Antibody variants against a bacterial ribosome-associated protein

The target is a bacterial ribosome-associated protein: MEKIIELKDEFIRLDQALKRGDLVQSGGHAKLLIQEGQVLVNGEVEYRRGKKLLAGDRISLNGQELLIK

The starting antibody Fv, numbered sequentially along each chain, is: VH: EVQLVQSGAEVKKPGASVKVSCKASGYSFTISRAHWVRQAPGQGLEWIGGINVYFGITKYRQKFQGRVTMTADTSTSTVYMELSSLRSEDTAVYYCARYLVELLPWGGYTINAVWGQGTLVTVSS VL: DVQVTQSPSSLSASVGDRVTITCRSSQSLEDEDGDISLSWYLHKPGKAPQLLIYEASNRTSGVPDRFSGSGSGTDFTLTISSLQPEDFATYYCMQFLQGKMTFGQGTKVEIK

In silico complex, binder last:
């Protein structure tokens, strides 16, 4: 299932996007999953929780997807 | 409570392969990458690699590249590590491990680790 | 590849002693957000490794206050303020930068 995250600013951080999309329980949960290579950005593993996401970016975690708009 | 239960001890001859399983059980809100770590007699801990359980994406220590294959079966919550072309130096206890986040009652969190019980693999002629 | 080197490789100590173990990394383990990719583990023969400290200084659940971690950048320290009988074990630092883990060589803490 794909969920839409609408930008309020020029970008959203990866950890914030996961939290806003309800894919994680907390910022610490997001940090762990990202640092453990569990999160894909545009099909590639991303290890930086502060990765800046722009409109059009796609995030995947455990079969769930976010699309940034 | 999350537990990791590994398959039993194995005795192998040089040149053979071994496949160790690691099944997650119990309640868990968080699932990290599964890791495999070994300790040979008289040696320290050695990371072999890890696998993203859902996507099957692996990362191996270079030393094991070409000899190790990790796979996951999400339907059974089980991960596998297969090591081929075994040598006597591969005799070790093999552990699986996973990390989780524990939410604290007053807010905040901690990181914890869950380890399997270990699987002794003996390679001898 | 990131390398981590522990010192000393072994030490002898008595119950009640203060023990200090160091870990040095070949490159900074601190990222732009200030997160530190360094953990400390305790390992006893016949038992699984036990996480003690994550992100250089945070004790995990159930770890007694006598264990503390410090450091930043490339230099890290594990301190046991008053050694107890159950603390005789081998201790490892472990870095996990960019999804790869590297354990130090280990520090064996033995009873004097």
């Amino acid at each position: 299932m794909e969920k839409i995250i609408e930008l309020k600013d020029e970008f959203i951080r990866l950890d914030q996007a996961l939290k806003r999309g309800d894919l994680v329980q907390s910022g610490g949960h997001a940090k762990l999953l990202i640092q453990e290579g569990q999160v894909l950005v545009n099909g590639e593993v991303e290890y930086r929780r502060g990765k800046k996401l722009l409109a059009g970016d796609r995030i995947s975690l455990n079969g769930q997807e976010l699309l940034i708009k | 409570e999350v537990q990791l239960v590994q398959s039993g001890a194995e005795v192998k001859k040089p040149g053979a392969s071994v496949k160790v399983s690691c099944k997650a059980s119990g309640y868990s809100f968080t699932i990290s990458r599964a890791h495999w770590v070994r300790q040979a007699p008289g040696q320290g801990l050695e990371w072999i690699g890890g696998i993203n359980v859902y996507f099957g994406i692996t990362k191996y220590r270079q030393k094991f590249q070409g000899r190790v294959t990790m796979t996951a079966d999400t339907s059974t919550s089980t991960v596998y590590m297969e090591l081929s072309s075994l040598r006597s130096e591969d005799t070790a206890v093999y552990y699986c491990a996973r990390y989780l986040v524990e939410l604290l009652p007053w807010g905040g969190y901690t990181i914890n680790a869950v380890w399997g019980q270990g699987t002794l693999v003996t390679v001898s002629s | 590849d990131v390398q981590v080197t522990q010192s000393p490789s072994s030490l002898s100590a008595s119950v009640g002693d203060r023990v200090t173990i160091t870990c040095r990394s070949s490159q900074s383990l601190e990222d732009e957000d200030g997160d530190i990719s360094l953990s400390w583990y305790l390992h006893k023969p016949g038992k699984a490794p036990q996480l003690l400290i994550y992100e250089a200084s945070n004790r995990t659940s159930g770890v007694p206050d006598r264990f503390s971690g410090s450091g930043s950048g490339t230099d890290f320290t594990l301190t046991i303020s008053s050694l107890q009988p159950e603390d005789f074990a081998t201790y490892y630092c472990m870095q996990f930068l960019q999804g790869k883990m590297t354990f130090g060589q280990g520090t064996k803490v033995e009873i004097k």

Every structure, gain, loss and tie described here is computed rather than measured.

Now, when it comes to H:I57S, predicted binding to the target gets far worse. H: and L: mark the binder's heavy and light chains, and unprefixed residues are the target's. In CDR-H2, H:I57 rests against L40 and V45, whereas the serine mutant cannot be placed on the target with confidence. A small polar group is probably a poor cover for this hydrophobic patch, and we keep isoleucine.

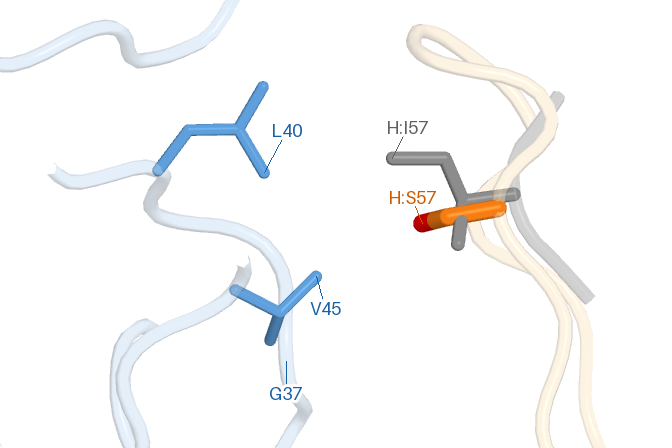
H:I57S beside G37, L40 and V45, with the old side chain gray, the new one orange and target residues blue. Dashes in these pictures mark polar contacts in a single prediction; some don't hold up in repeat predictions, and the text doesn't count them.

Under H:F55Y, the computed affinity of this binder moves upward. This CDR-H2 phenylalanine lies against L40 and S60. Tyrosine keeps a ring on L40, leans on N62, and hydrogen bonds to the backbone of N62 and G63. Its hydroxyl apparently finds polar partners at the edge of the hydrophobic patch. This mutant becomes the running best.

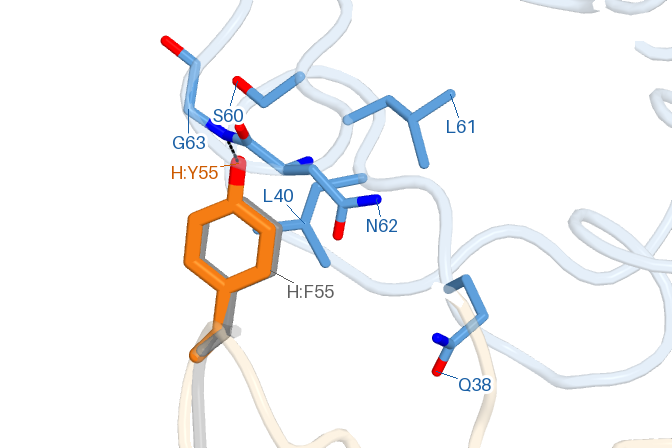
H:F55Y among target residues L40, S60, N62 and G63.

The H:I31D mutant's affinity for the target is estimated to be close to that of the running best. In CDR-H1, isoleucine bonds through its backbone to Q38, while aspartate only grazes H29, L33 and Q38. The backbones of H:T30 and H:R33 pick up hydrogen bonds to Q38, which may compensate. We continue with isoleucine.

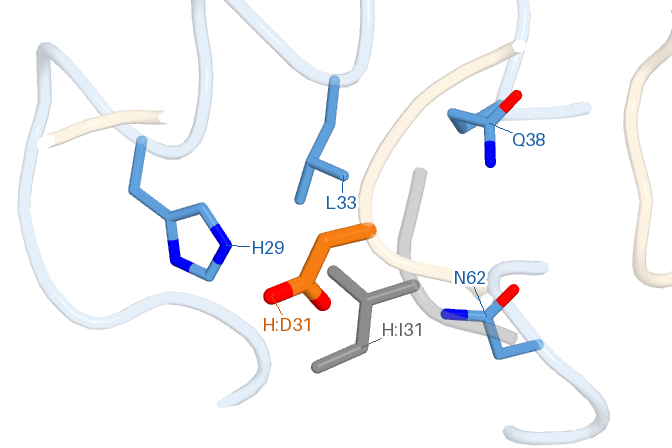
H:I31D near target residues H29, L33, Q38 and N62.

If the binder is given H:N52T, it will likely bind the target much as before. The CDR-H2 asparagine hydrogen bonds to Q38 and the G37 backbone; threonine simply sits against Q38. New hydrogen bonds elsewhere, from H:Y55 to S60 and from L:D35 to Q35, may balance the loss. The replacement is set aside.

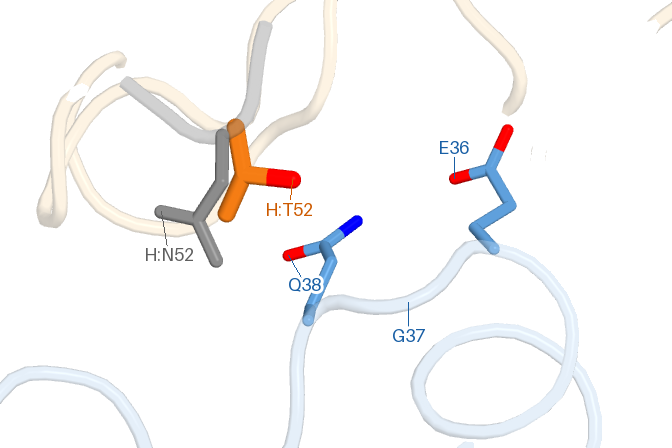
H:N52T with target residues E36, G37 and Q38.

When it comes to H:Y54K + L:G99L + L:M101W, modelled binding gets much worse. Beforehand, the H:Y54 ring in CDR-H2 covers N62 and G63, while in CDR-L3, L:G99 brushes Q35 and Y47 and L:M101 brushes E36. Afterwards we have no reliable complex to inspect. Losing the ring could hurt, as could crowding the light-chain loop, but we cannot separate the effects. All three are dropped.

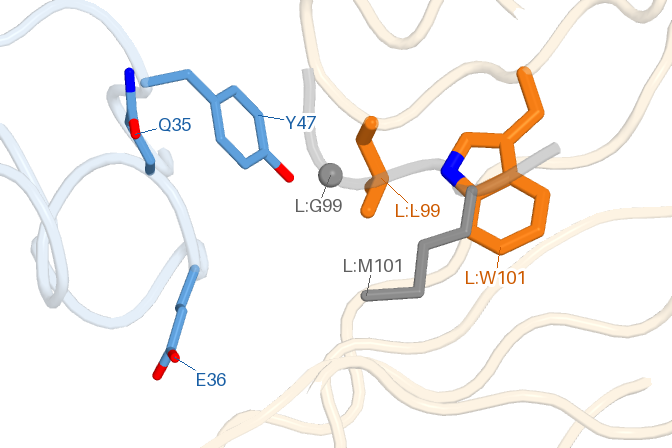
L:G99L + L:M101W near target residues Q35, E36 and Y47.

Under H:T30N, the predicted affinity hardly moves. Threonine at this CDR-H1 position has no lasting contact with the target, and asparagine makes backbone hydrogen bonds to Q38 and N62. Such bonds may merely replace bonds to water, so an added contact need not be an advantage. Threonine stays.

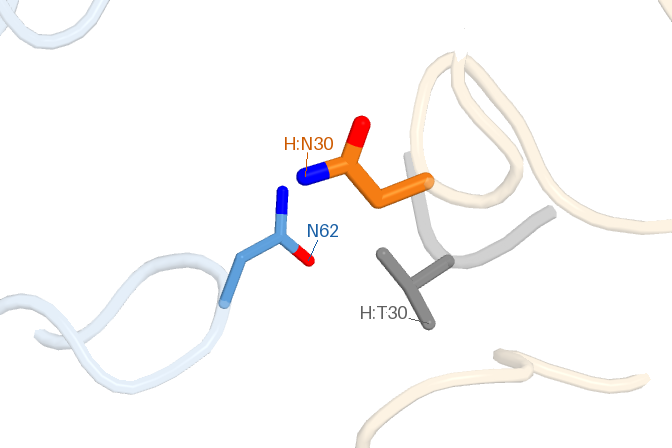
H:T30N beside target residue N62.

For H:L103I, affinity is estimated to be about level with the running best. Both isomers skim Q25 and S26 from CDR-H3. With so light a contact, moving the branch of the side chain probably matters little, and we keep leucine.

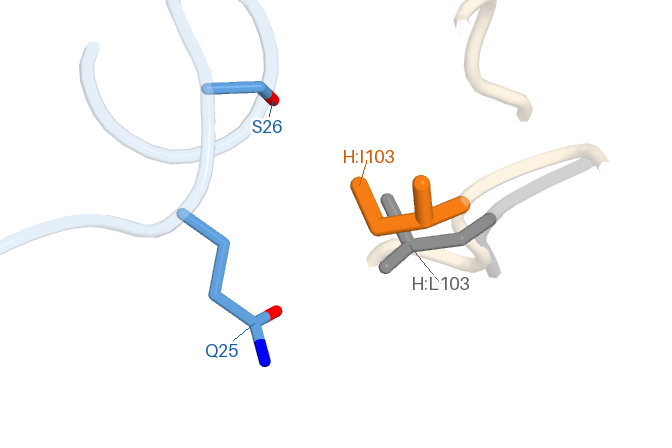
H:L103I with target residues Q25 and S26.

If the binder is given H:R33A, it is predicted to bind the target better. The CDR-H1 arginine lies against E36 but, despite their opposite charges, forms no salt bridge. With alanine, the binder's backbone hydrogen bonds to E36, and L:F96 also comes against that glutamate. Removing a bulky side chain plausibly lets E36 settle between the two chains. We carry alanine forward.

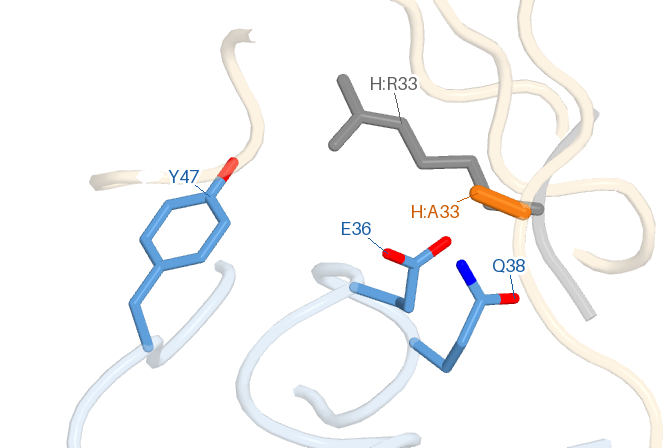
H:R33A near target residues E36, Q38 and Y47.

Now, with H:Y55N + H:L103G + L:F96Y, predicted binding gets far worse. Asparagine at H:55 loses the bonds to the N62 and G63 backbone and scarcely reaches L40. Glycine at H:103 gives up Q25. In CDR-L3, phenylalanine presses on Q35 and E36, while tyrosine only grazes Q35. Three contacts thin out together, so none takes the blame alone, and new hydrogen bonds to Y47 from H:K59 and L:Q98 do not make up for them. The running best stands.

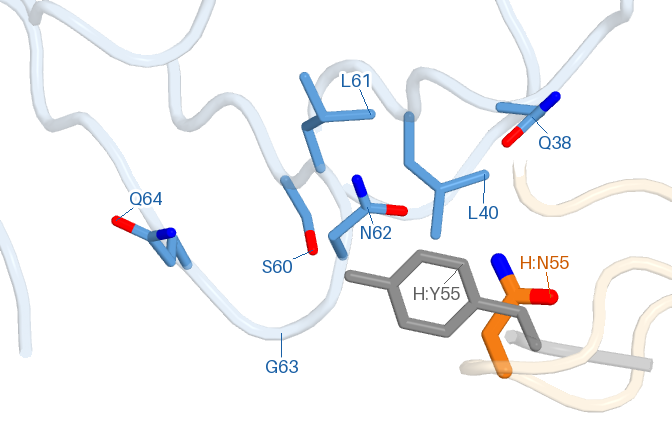
H:Y55N among target residues L40, S60, N62 and G63.

Under H:V101A, the computed affinity stays roughly where it is. In CDR-H3, alanine meets H29 and L32 just as valine does, although H:L103 slips off Q25. Valine's extra methyl groups seem to contribute little, but removing them brings no gain, and alanine is not adopted.

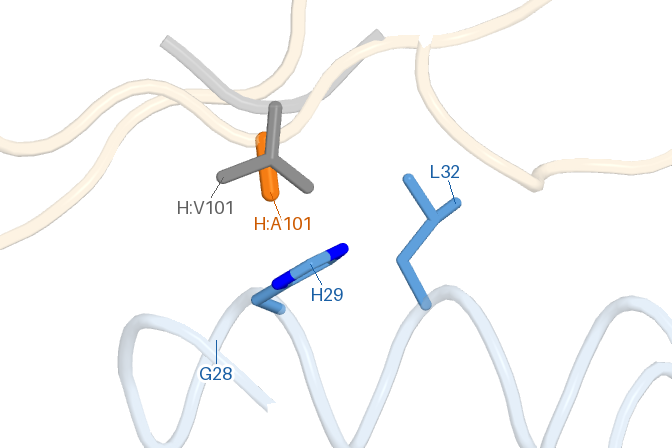
H:V101A with target residues G28, H29 and L32.

The H:V101F mutant's affinity is estimated to be higher than that of the running best. Where valine touches H29 and L32, phenylalanine spreads over G28 and H29 in the helix and Q25 in the preceding loop. Since trimming this side chain is neutral, the benefit probably comes from the ring reaching surface that neither smaller residue covers. H:A33 loses its backbone bond to E36, yet this is our new running best.

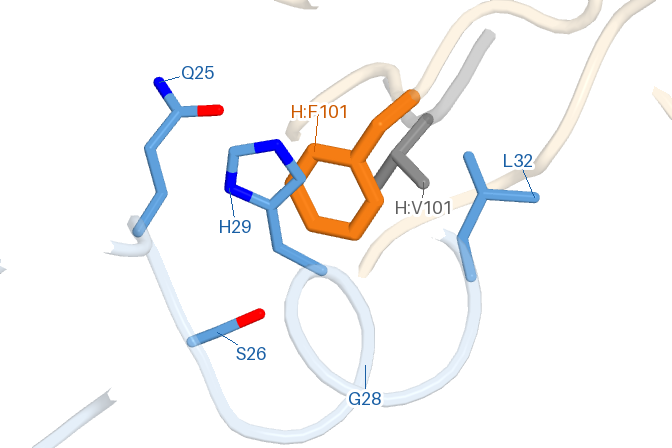
H:V101F with target residues Q25, G28, H29 and L32.

Given H:V53I, the binder is expected to bind about the same. Either residue at this CDR-H2 position makes only glancing contact with Q38, so the added carbon appears to have nothing to fill. Valine remains.

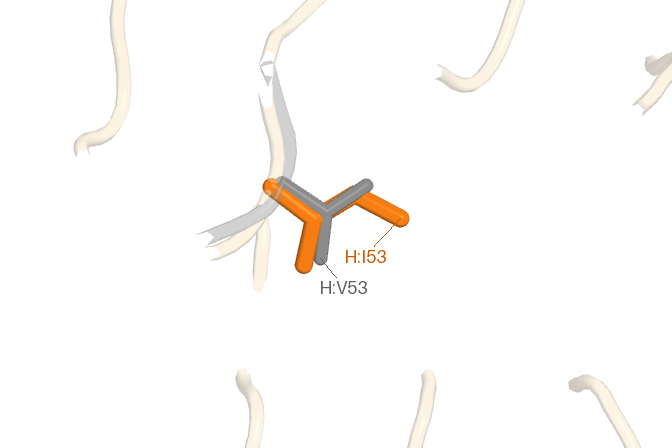
H:V53I, with no target residue near enough to be drawn.

When it comes to H:I31T, predicted binding stays about where it is. Isoleucine and threonine both sit at the fringe of L33, Q38 and N62. Together with the aspartate result, this suggests a position largely indifferent to polarity. The running best is unchanged.

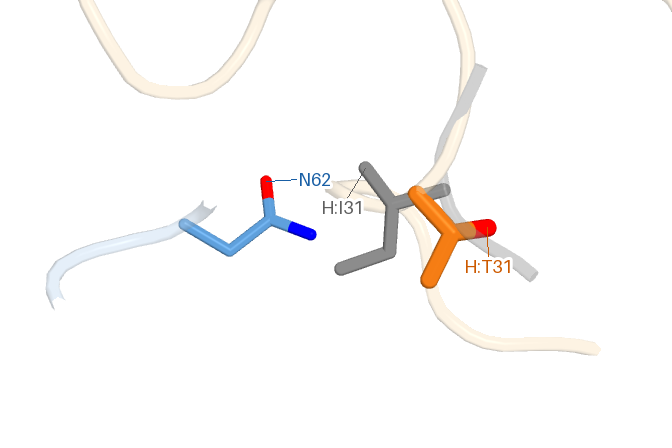
H:I31T beside target residue N62.

Under H:I31K + H:A33H + L:D35W, the modelled affinity moves downward. Lysine gives the loosely engaged H:31 a backbone hydrogen bond to Q38. Histidine keeps alanine's contact with E36, hydrogen bonds to it, and extends to G37 and Q38, while H:N52 loses hold of those two. In CDR-L1, tryptophan lies on K31 and Q35 but gives up aspartate's salt bridges to K31 and R49. That lost charge is a plausible cost, even though nearby acidic residues form new bridges to R13 and R49. So is renewed bulk at H:33, and this mutant cannot tell them apart. We keep none of the three.

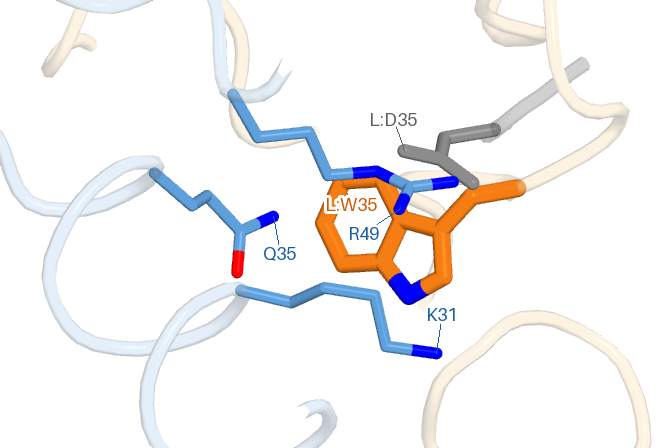
L:D35W with target residues K31, Q35 and R49.

The affinity of H:I31D + H:N52V + H:A113M is estimated to be higher than that of the running best. Aspartate settles against N62, which isoleucine only brushes. Valine keeps asparagine's contact with Q38 but not its bond to the G37 backbone. At H:113, in CDR-H3, neither residue has a stable target contact. Elsewhere, H:Y55 bonds to S60, L:S37 bonds to Q35 and L:D35 leans on K31, while H:I57 leaves L40. H:I31D alone is neutral in an earlier background and the other two are never isolated, so the credit goes to the set, perhaps through a small shift in fit. All three go forward.

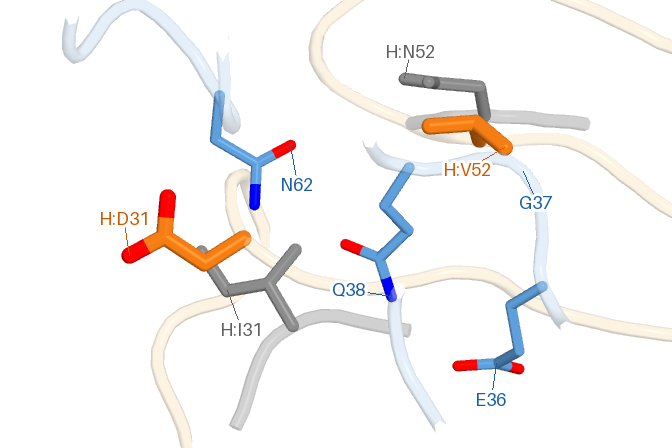
H:N52V + H:I31D near target residues E36, G37, Q38 and N62.

If the binder is given L:Q98W, its predicted binding is little different. This CDR-L3 glutamine already rests on Y47. Tryptophan keeps that contact and adds R48, but L:D35 no longer lies against R49, so the changes may cancel. Glutamine stays.

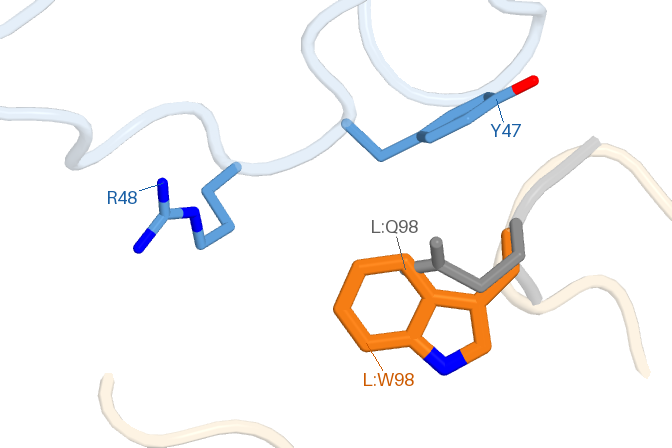
L:Q98W with target residues Y47 and R48.

The best design overall carries H:I31D + H:R33A + H:N52V + H:F55Y + H:V101F + H:A113M and is predicted to bind far better than the start, with a confidently modelled interface. Its sequence is: VH: EVQLVQSGAEVKKPGASVKVSCKASGYSFTDSAAHWVRQAPGQGLEWIGGIVVYYGITKYRQKFQGRVTMTADTSTSTVYMELSSLRSEDTAVYYCARYLFELLPWGGYTINMVWGQGTLVTVSS VL: DVQVTQSPSSLSASVGDRVTITCRSSQSLEDEDGDISLSWYLHKPGKAPQLLIYEASNRTSGVPDRFSGSGSGTDFTLTISSLQPEDFATYYCMQFLQGKMTFGQGTKVEIK

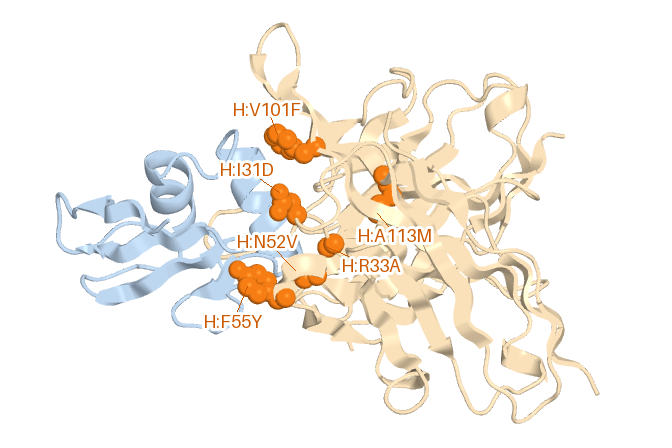
The whole final complex, with the target pale blue, the binder pale orange and side chains that differ from the start as orange spheres.

So what does this target want from a binder? Around L40, V45 and the N62 loop, the predictions favor a hydrophobic CDR-H2 with a polar edge: isoleucine at H:57 and tyrosine at H:55, able to hydrogen bond to the target's backbone, with the H:Y54 ring alongside. Over the helix from G28 to L32, they favor an aromatic ring at H:101, joined by H:Y99, H:Y109 and H:I111. Around E36, they favor a small residue at H:33, with H:H35 supplying a hydrogen bond and L:F96 a flat face. The best model also answers the basic R13, K31 and R49 with the acidic L:D33, L:D35 and L:E55.

The single replacements at H:30, H:31, H:52, H:53, H:103 and L:98 make little predicted difference. The clearest thing to avoid is a small polar residue at H:57. With less certainty, because the evidence comes from combined replacements, the predictions also argue against removing the CDR-H2 rings, crowding L:99 and L:101, or giving up the charge at L:35.